Interviewer: The target is a DUF3077 domain-containing protein from Pseudomonas: MSDVFSLNGISLPDLIRTNMANHLACLGRVADLPALDLAQERAEGFVEGVQAARALTPATIEALFIAVDVAATMRREELMP

The starting design is a 75-residue minibinder: MTEEEEERIEAEGLFGRILTKFKILKEEPTPRKVANLTDKMNLYLTVYGRFNPEHYEEVKEIKEKTAEIKARLAA

Backbone model:
């Protein structure tokens, strides 16, 4: 769900796109807040690794961090009473 | 784009994520969030702090407040 909106218009190498889509999907399906925190840390770690590799522009990297933040925020709101 | 320009952009992005993580930490304090936020603040202060003195000081303030939250969680 969130990965479609978040990744639209972002030019990504295929493997990076696949990994991002998997992380965003995981964020959308975690069952509780502790699982969400872990999934968010993992997704952010992936983006940090891509950033360190200098494989993408800074603007693209920021868009990926935003996509993670948006997906995590949406799920957090769904999981809170 | 030069390496310094890229690092400045990285610094601004990290600063923003620190602010977001601190907001979430205050709403639902947990040791895991404290550890994660502390790691990002230490990275900011050691690698990226030279780019914006005002943001540097803000991160230091957040770090102090995060330490207070950590102490309350240990109690």
């Amino acid at each position: 769900m969130s990965d479609v909106f978040s990744l639209n218009g972002i030019s990504l190498p295929d493997l990076i796109r696949t990994n991002m889509a998997n992380h965003l999907a995981c964020l959308g399906r975690v069952a509780d807040l502790p699982a969400l925190d872990l999934a968010q840390e993992r997704a952010e770690g992936f983006v940090e690794g891509v950033q360190a590799a200098r494989a993408l522009t800074p603007a693209t990297i920021e868009a990926l961090f935003i996509a993670v933040d948006v997906a995590a925020t949406m799920r957090r709101e769904e999981l809170m009473p | 784009m030069t390496e310094e320009e890229e690092e400045r952009i990285e610094a601004e992005g990290l600063f923003g994520r620190i602010l977001t993580k601190f907001k979430i930490l205050k709403e639902e304090p947990t040791p895991r969030k404290v550890a994660n936020l502390t790691d990002k603040m230490n990275l900011y202060l050691t690698v990226y702090g030279r780019f914006n003195p005002e943001h540097y000081e803000e991160v230091k303030e957040i770090k102090e407040k995060t330490a207070e939250i950590k102490a309350r969680l240990a109690a």

What does the site look like?

Designer: It is mostly helical and rich in acids, including the target's Asp37, Glu41, Glu44, Glu48, Glu62 and Asp69. Its Arg54 and Arg76 add positive charge, while Pro58, Phe65 and Ile66 offer nonpolar surface. The binder faces it with its first two helices. All structures and binding changes here are computational predictions, unconfirmed by measurement.

Interviewer: What does Arg32→Val do in the binder's second helix?

Designer: It is predicted to impair binding. Arg32 lies against the target's Glu41 and forms a salt bridge with it, whereas the short, branched valine makes no lasting contact. Binder Lys21 picks up a bridge to Glu41, apparently without compensating. The starting design stays.

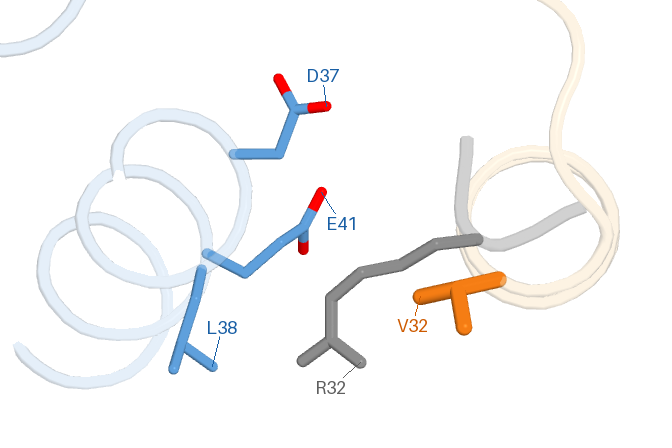
Arg32→Val near target Asp37, Leu38 and Glu41, with the old side chain gray, the new one orange and target residues blue. Throughout, dashed lines are the polar contacts of just the one model drawn; a bond that most other predictions lack is treated as absent in the text.

Interviewer: And Gly16→Arg + Glu28→Gln?

Designer: This mutant ranks better and becomes the best design so far. On the first helix, where glycine had no steady partner, Arg16 bridges the target's Glu62 and Asp69. Loop residue 28 loses its bridge to target Arg76 and only grazes that residue and Leu33, while binder Arg17 loses its bridge to Glu62. The new charge pairing plausibly outweighs these losses, though the mutations come together.

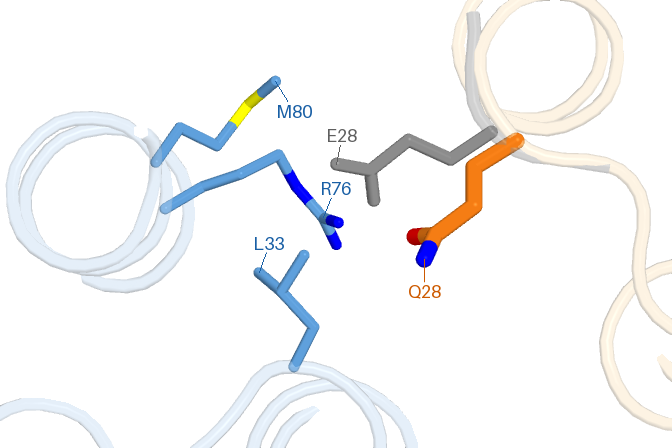
Glu28→Gln beside target Leu33, Arg76 and Met80.

Interviewer: What about Arg16→Val?

Designer: Computed binding goes down sharply, and the binder cannot be placed reliably. Valine has neither the reach nor the charge to pair with target Glu62 and Asp69, which suggests that Arg16 anchors this design.

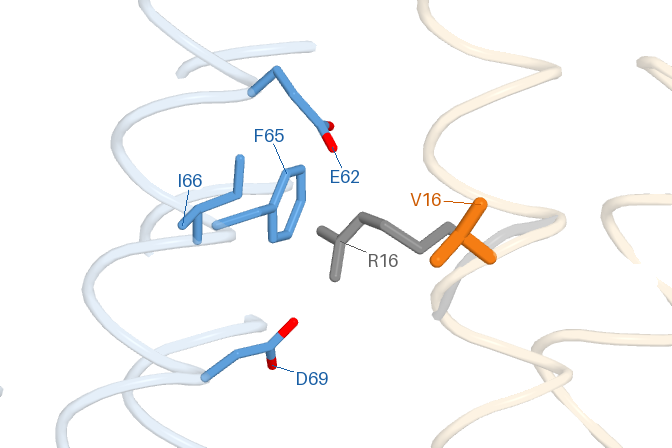
Arg16→Val laid onto the earlier pose, with target Glu62, Phe65, Ile66 and Asp69.

Interviewer: How does Arg16→Tyr + Arg32→Gln fare?

Designer: It ranks worse. Both arginines' salt bridges disappear and the binder sits differently, with Tyr16 against target Gln51 and Gln32 against target Arg76. Neutral side chains seem unable to hold the earlier arrangement, but their separate effects are unknown.

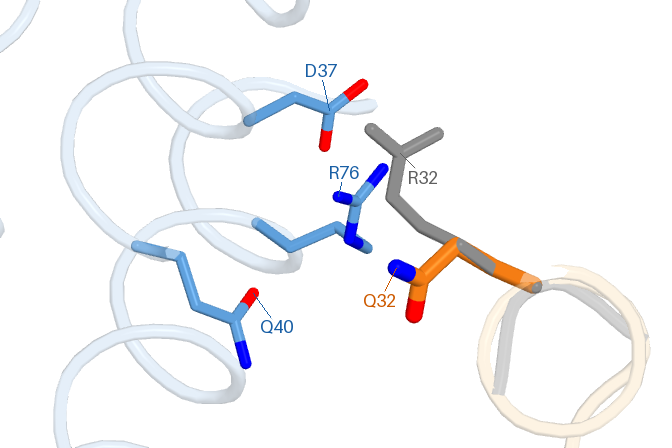
Arg32→Gln, with the old binder laid onto the new pose, near target Asp37, Gln40 and Arg76.

Interviewer: What happens with Ile24→Gln, in the first helix?

Designer: Predicted binding is reduced. Isoleucine brushes the target's Arg76, and glutamine only skims that residue and Gln40. Other contacts rearrange: binder Glu6 loses its bridge to target Arg54, for example, while binder Arg17 regains target Glu62. These mixed changes give no clear cause.

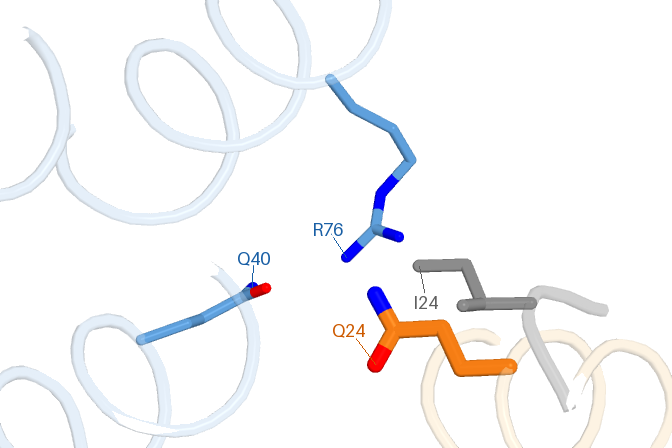
Ile24→Gln beside target Gln40 and Arg76.

Interviewer: And Glu7→Arg + Thr20→Asn + Glu27→Gln, along the same helix?

Designer: Computed binding goes up, and all three are carried forward. Asn20 lightly meets target Asp69, where threonine had no steady contact, and position 27 stays off the interface. Arg7 replaces a bridge to target Arg54 with a normally unfavorable like-charge approach, and binder Glu6 loses its bridge there too. However, binder Ile24 now rests against target Arg76. That packing may help, but no single mutation can take the credit.

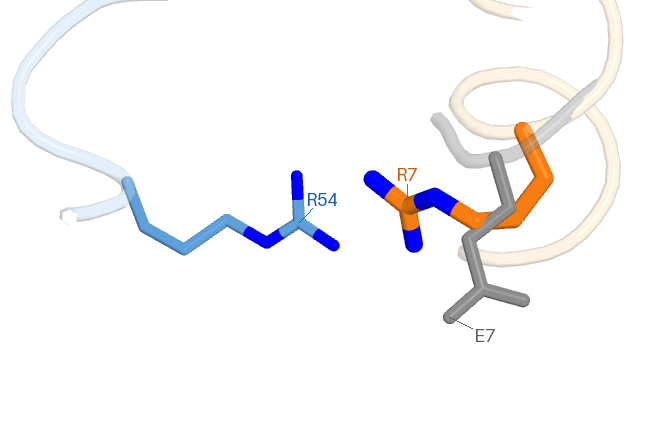
Glu7→Arg beside target Arg54.

Interviewer: What does Val47→Lys do?

Designer: It is predicted to improve binding and joins the best design so far. Neither side chain at this second-helix position keeps contact with the target, so contacts don't explain the gain. Extra positive charge might suit the acidic site from a distance.

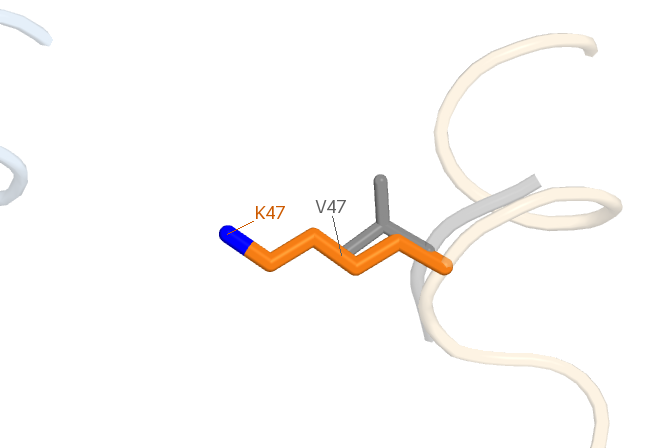
Val47→Lys, with no target residue close enough to draw.

Interviewer: How about Arg16→Gly + Gln28→Thr?

Designer: That mutant is far inferior by the score. Glycine gives up the bridges to target Glu62 and Asp69, threonine loses the faint contacts with target Leu33 and Arg76, and the binder shifts. Given the valine result at position 16, losing arginine is probably the main cost.

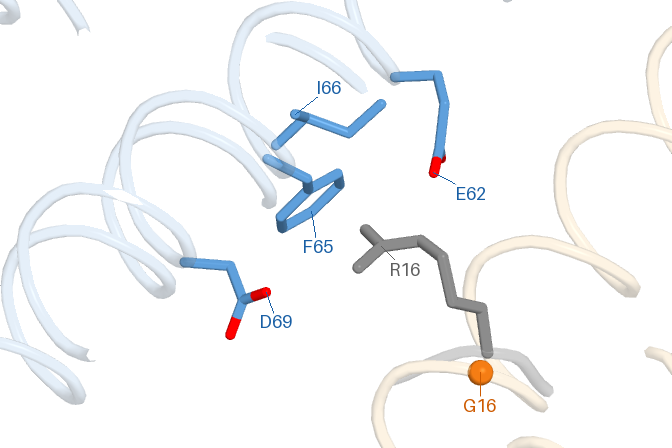
Arg16→Gly near target Glu62, Phe65, Ile66 and Asp69.

Interviewer: And Arg17→Trp + Asn20→Lys + Ile24→Trp?

Designer: Predicted binding is greatly reduced, and no dependable arrangement of the complex emerges. The original residues meet target Phe65, Asp69 and Arg76, respectively. Bulky tryptophans may crowd this helix face, although the lysine could also contribute.

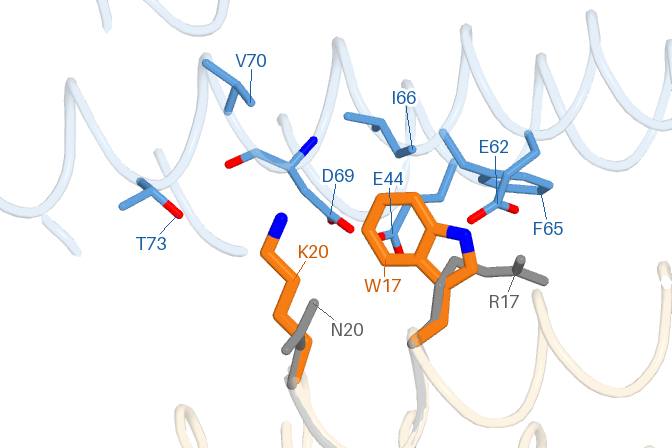
Arg17→Trp + Asn20→Lys laid onto the earlier pose, with target residues including Glu44, Phe65 and Asp69.

Interviewer: What comes of Gln28→Asn + Lys33→Ser?

Designer: It ranks worse. Both shorter side chains lose touch with the target. Gln28 had only glancing contacts, but Lys33, on the second helix, bridged target Asp37. That bridge may be worth more than relieving the lysine's repulsion from target Arg76.

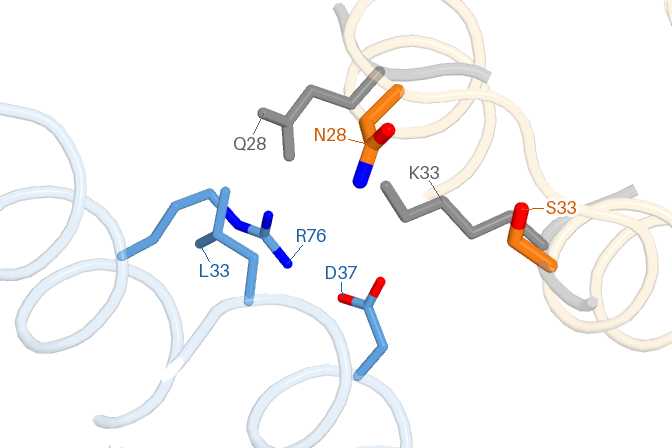
Gln28→Asn + Lys33→Ser near target Leu33, Asp37 and Arg76.

Interviewer: What does Ile24→Gln do on the current background?

Designer: Here computed binding goes down steeply. Glutamine makes a hydrogen bond to target Gln40 but gives up isoleucine's packing against Arg76. Binder Glu3 and Glu10 also lose target Arg54 and Gln51, respectively. Ile24 is better seated in this background, which may be why replacing it costs more than before.

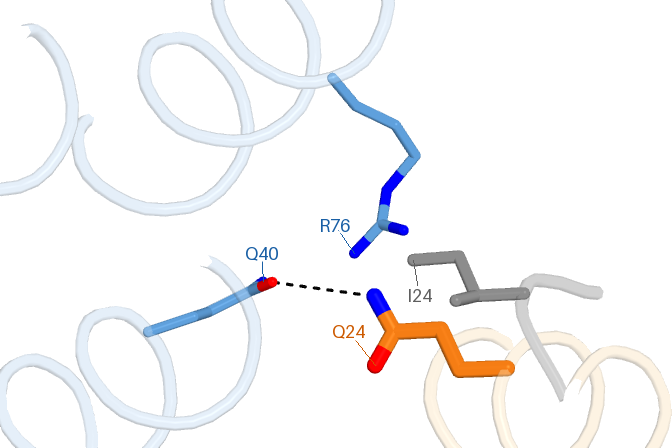
Ile24→Gln with target Gln40 and Arg76.

Interviewer: And Glu3→Asp, near the start of the binder?

Designer: Predicted binding is essentially unchanged, so Glu3 stays. Aspartate keeps the charge but is shorter, and the bridge to target Arg54 disappears. That bridge therefore looks dispensable.

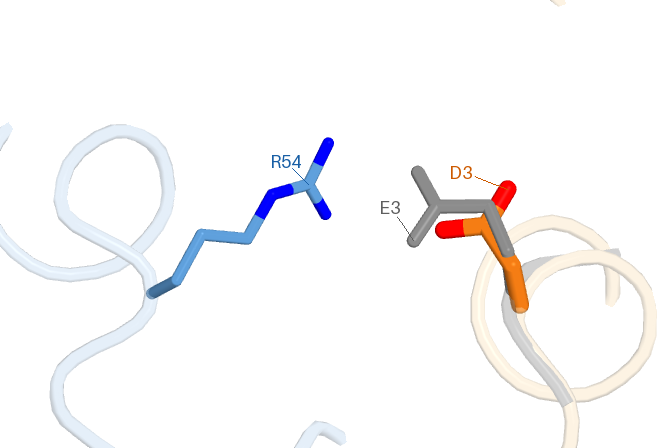
Glu3→Asp beside target Arg54.

Interviewer: How does Glu6→Ile + Lys40→Phe compare?

Designer: It is inferior by the score. Isoleucine lies against target Pro58, as glutamate did. On the second helix, phenylalanine merely grazes target Glu48, where lysine formed a salt bridge, and binder Arg32 and Asn36 stop packing against target Glu41. Those losses seem to outweigh gains elsewhere, including a hydrogen bond from binder Gln28 to target Arg76.

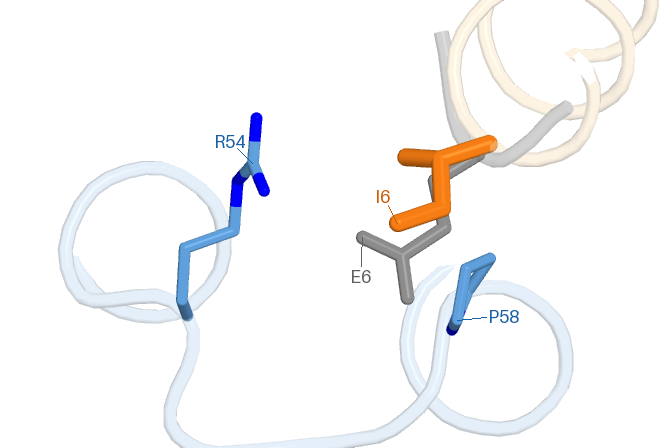
Glu6→Ile near target Arg54 and Pro58.

Interviewer: What about Glu6→Arg + Glu10→His + Arg32→Met?

Designer: The combination is predicted to impair binding. The binder adopts another orientation: residue 6 moves from target Pro58 to Ile66, and residue 10 leaves target Gln51 for Phe65, Ile66 and a hydrogen bond to Asp69. Met32 loses target Glu41. The new contacts apparently don't make up for the old arrangement.

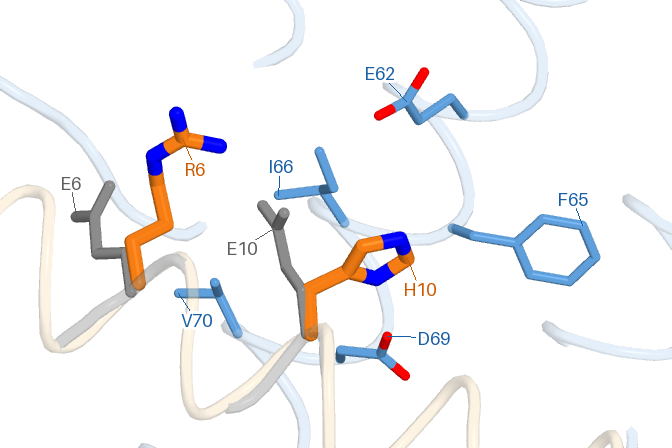
Glu6→Arg + Glu10→His, with the old binder laid onto the new pose, near target residues including Phe65, Ile66 and Asp69.

Interviewer: And Ile9→Leu + Glu10→Leu + Gln28→Met?

Designer: This mutant ranks far worse, and its placement is too uncertain to assign contacts. Previously Ile9 sat against target Pro58, Glu10 against target Gln51, and Gln28 near target Leu33 and Arg76. Altered shape or lost polarity could be responsible, but the effects can't be separated.

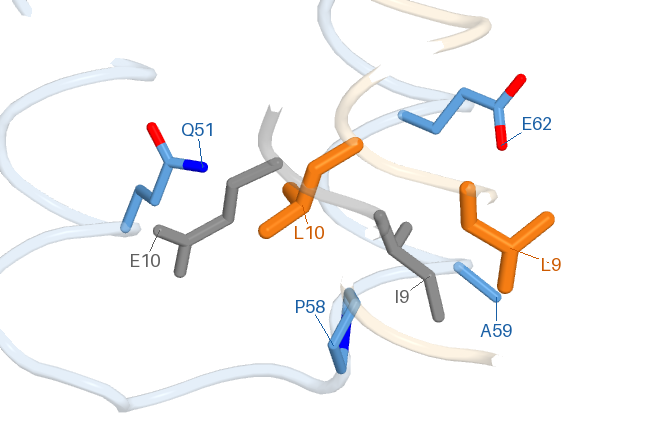
Ile9→Leu + Glu10→Leu near target Gln51, Pro58, Ala59 and Glu62.

Interviewer: What does Arg32→Ala do?

Designer: Predicted binding is about the same, and Arg32 is retained. Alanine loses the bridge to target Glu41 and hardly reaches it, so that bridge seems unnecessary here. The earlier valine penalty may reflect valine's poorer fit to a helix, or a starting design that depended more on this contact.

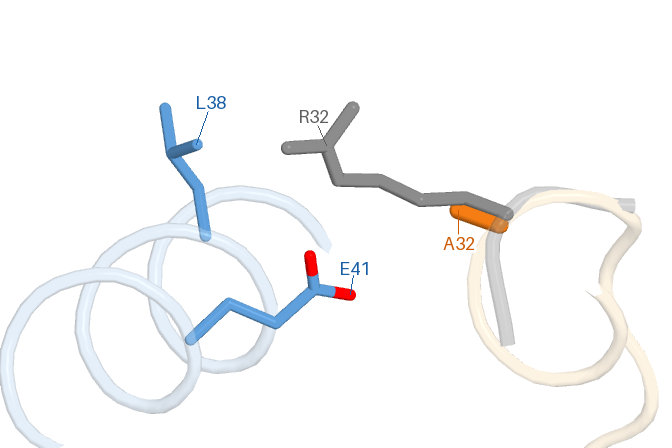
Arg32→Ala beside target Leu38 and Glu41.

Interviewer: Which design is best overall?

Designer: The one carrying Glu7→Arg + Gly16→Arg + Thr20→Asn + Glu27→Gln + Glu28→Gln + Val47→Lys. It ranks far better than the start, with a confidently predicted interface. Its sequence is: MTEEEERRIEAEGLFRRILNKFKILKQQPTPRKVANLTDKMNLYLTKYGRFNPEHYEEVKEIKEKTAEIKARLAA

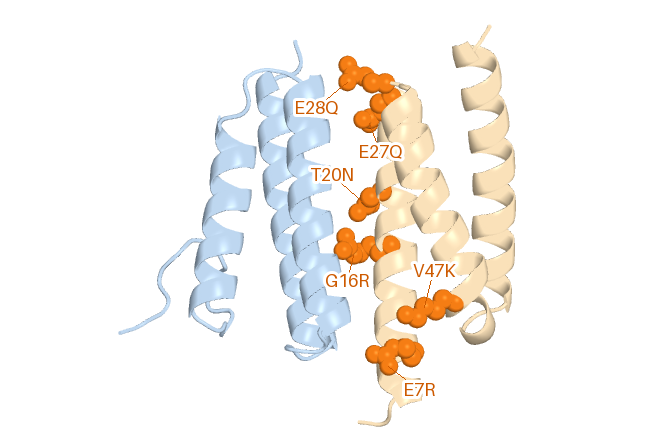
The final complex, with the target pale blue, the binder pale orange and side chains that differ from the start as orange spheres.

Interviewer: So what does this target want from a binder?

Designer: The predictions favor long, positive side chains facing its acids, supported by close packing. The clearest cases are arginine at binder position 16, reaching target Glu62 and Asp69, and nonpolar isoleucine at 24, against target Arg76. Lysines at 33 and 40, pairing with target Asp37 and Glu48, also look useful, as does packing by binder Ile9, Glu10 and Arg17, although that evidence comes from combined mutations. Binder Lys21 bridges target Glu44 but is never varied, and lysine is favored over valine at 47 without direct contact.

Not every salt bridge matters, since those from binder positions 3 and 32 can go at little predicted cost in the final design. The predictions argue against uncharged residues at 16, glutamine at 24 and, less certainly, valine at 32 or swapping polar interface residues for bulky hydrophobic ones.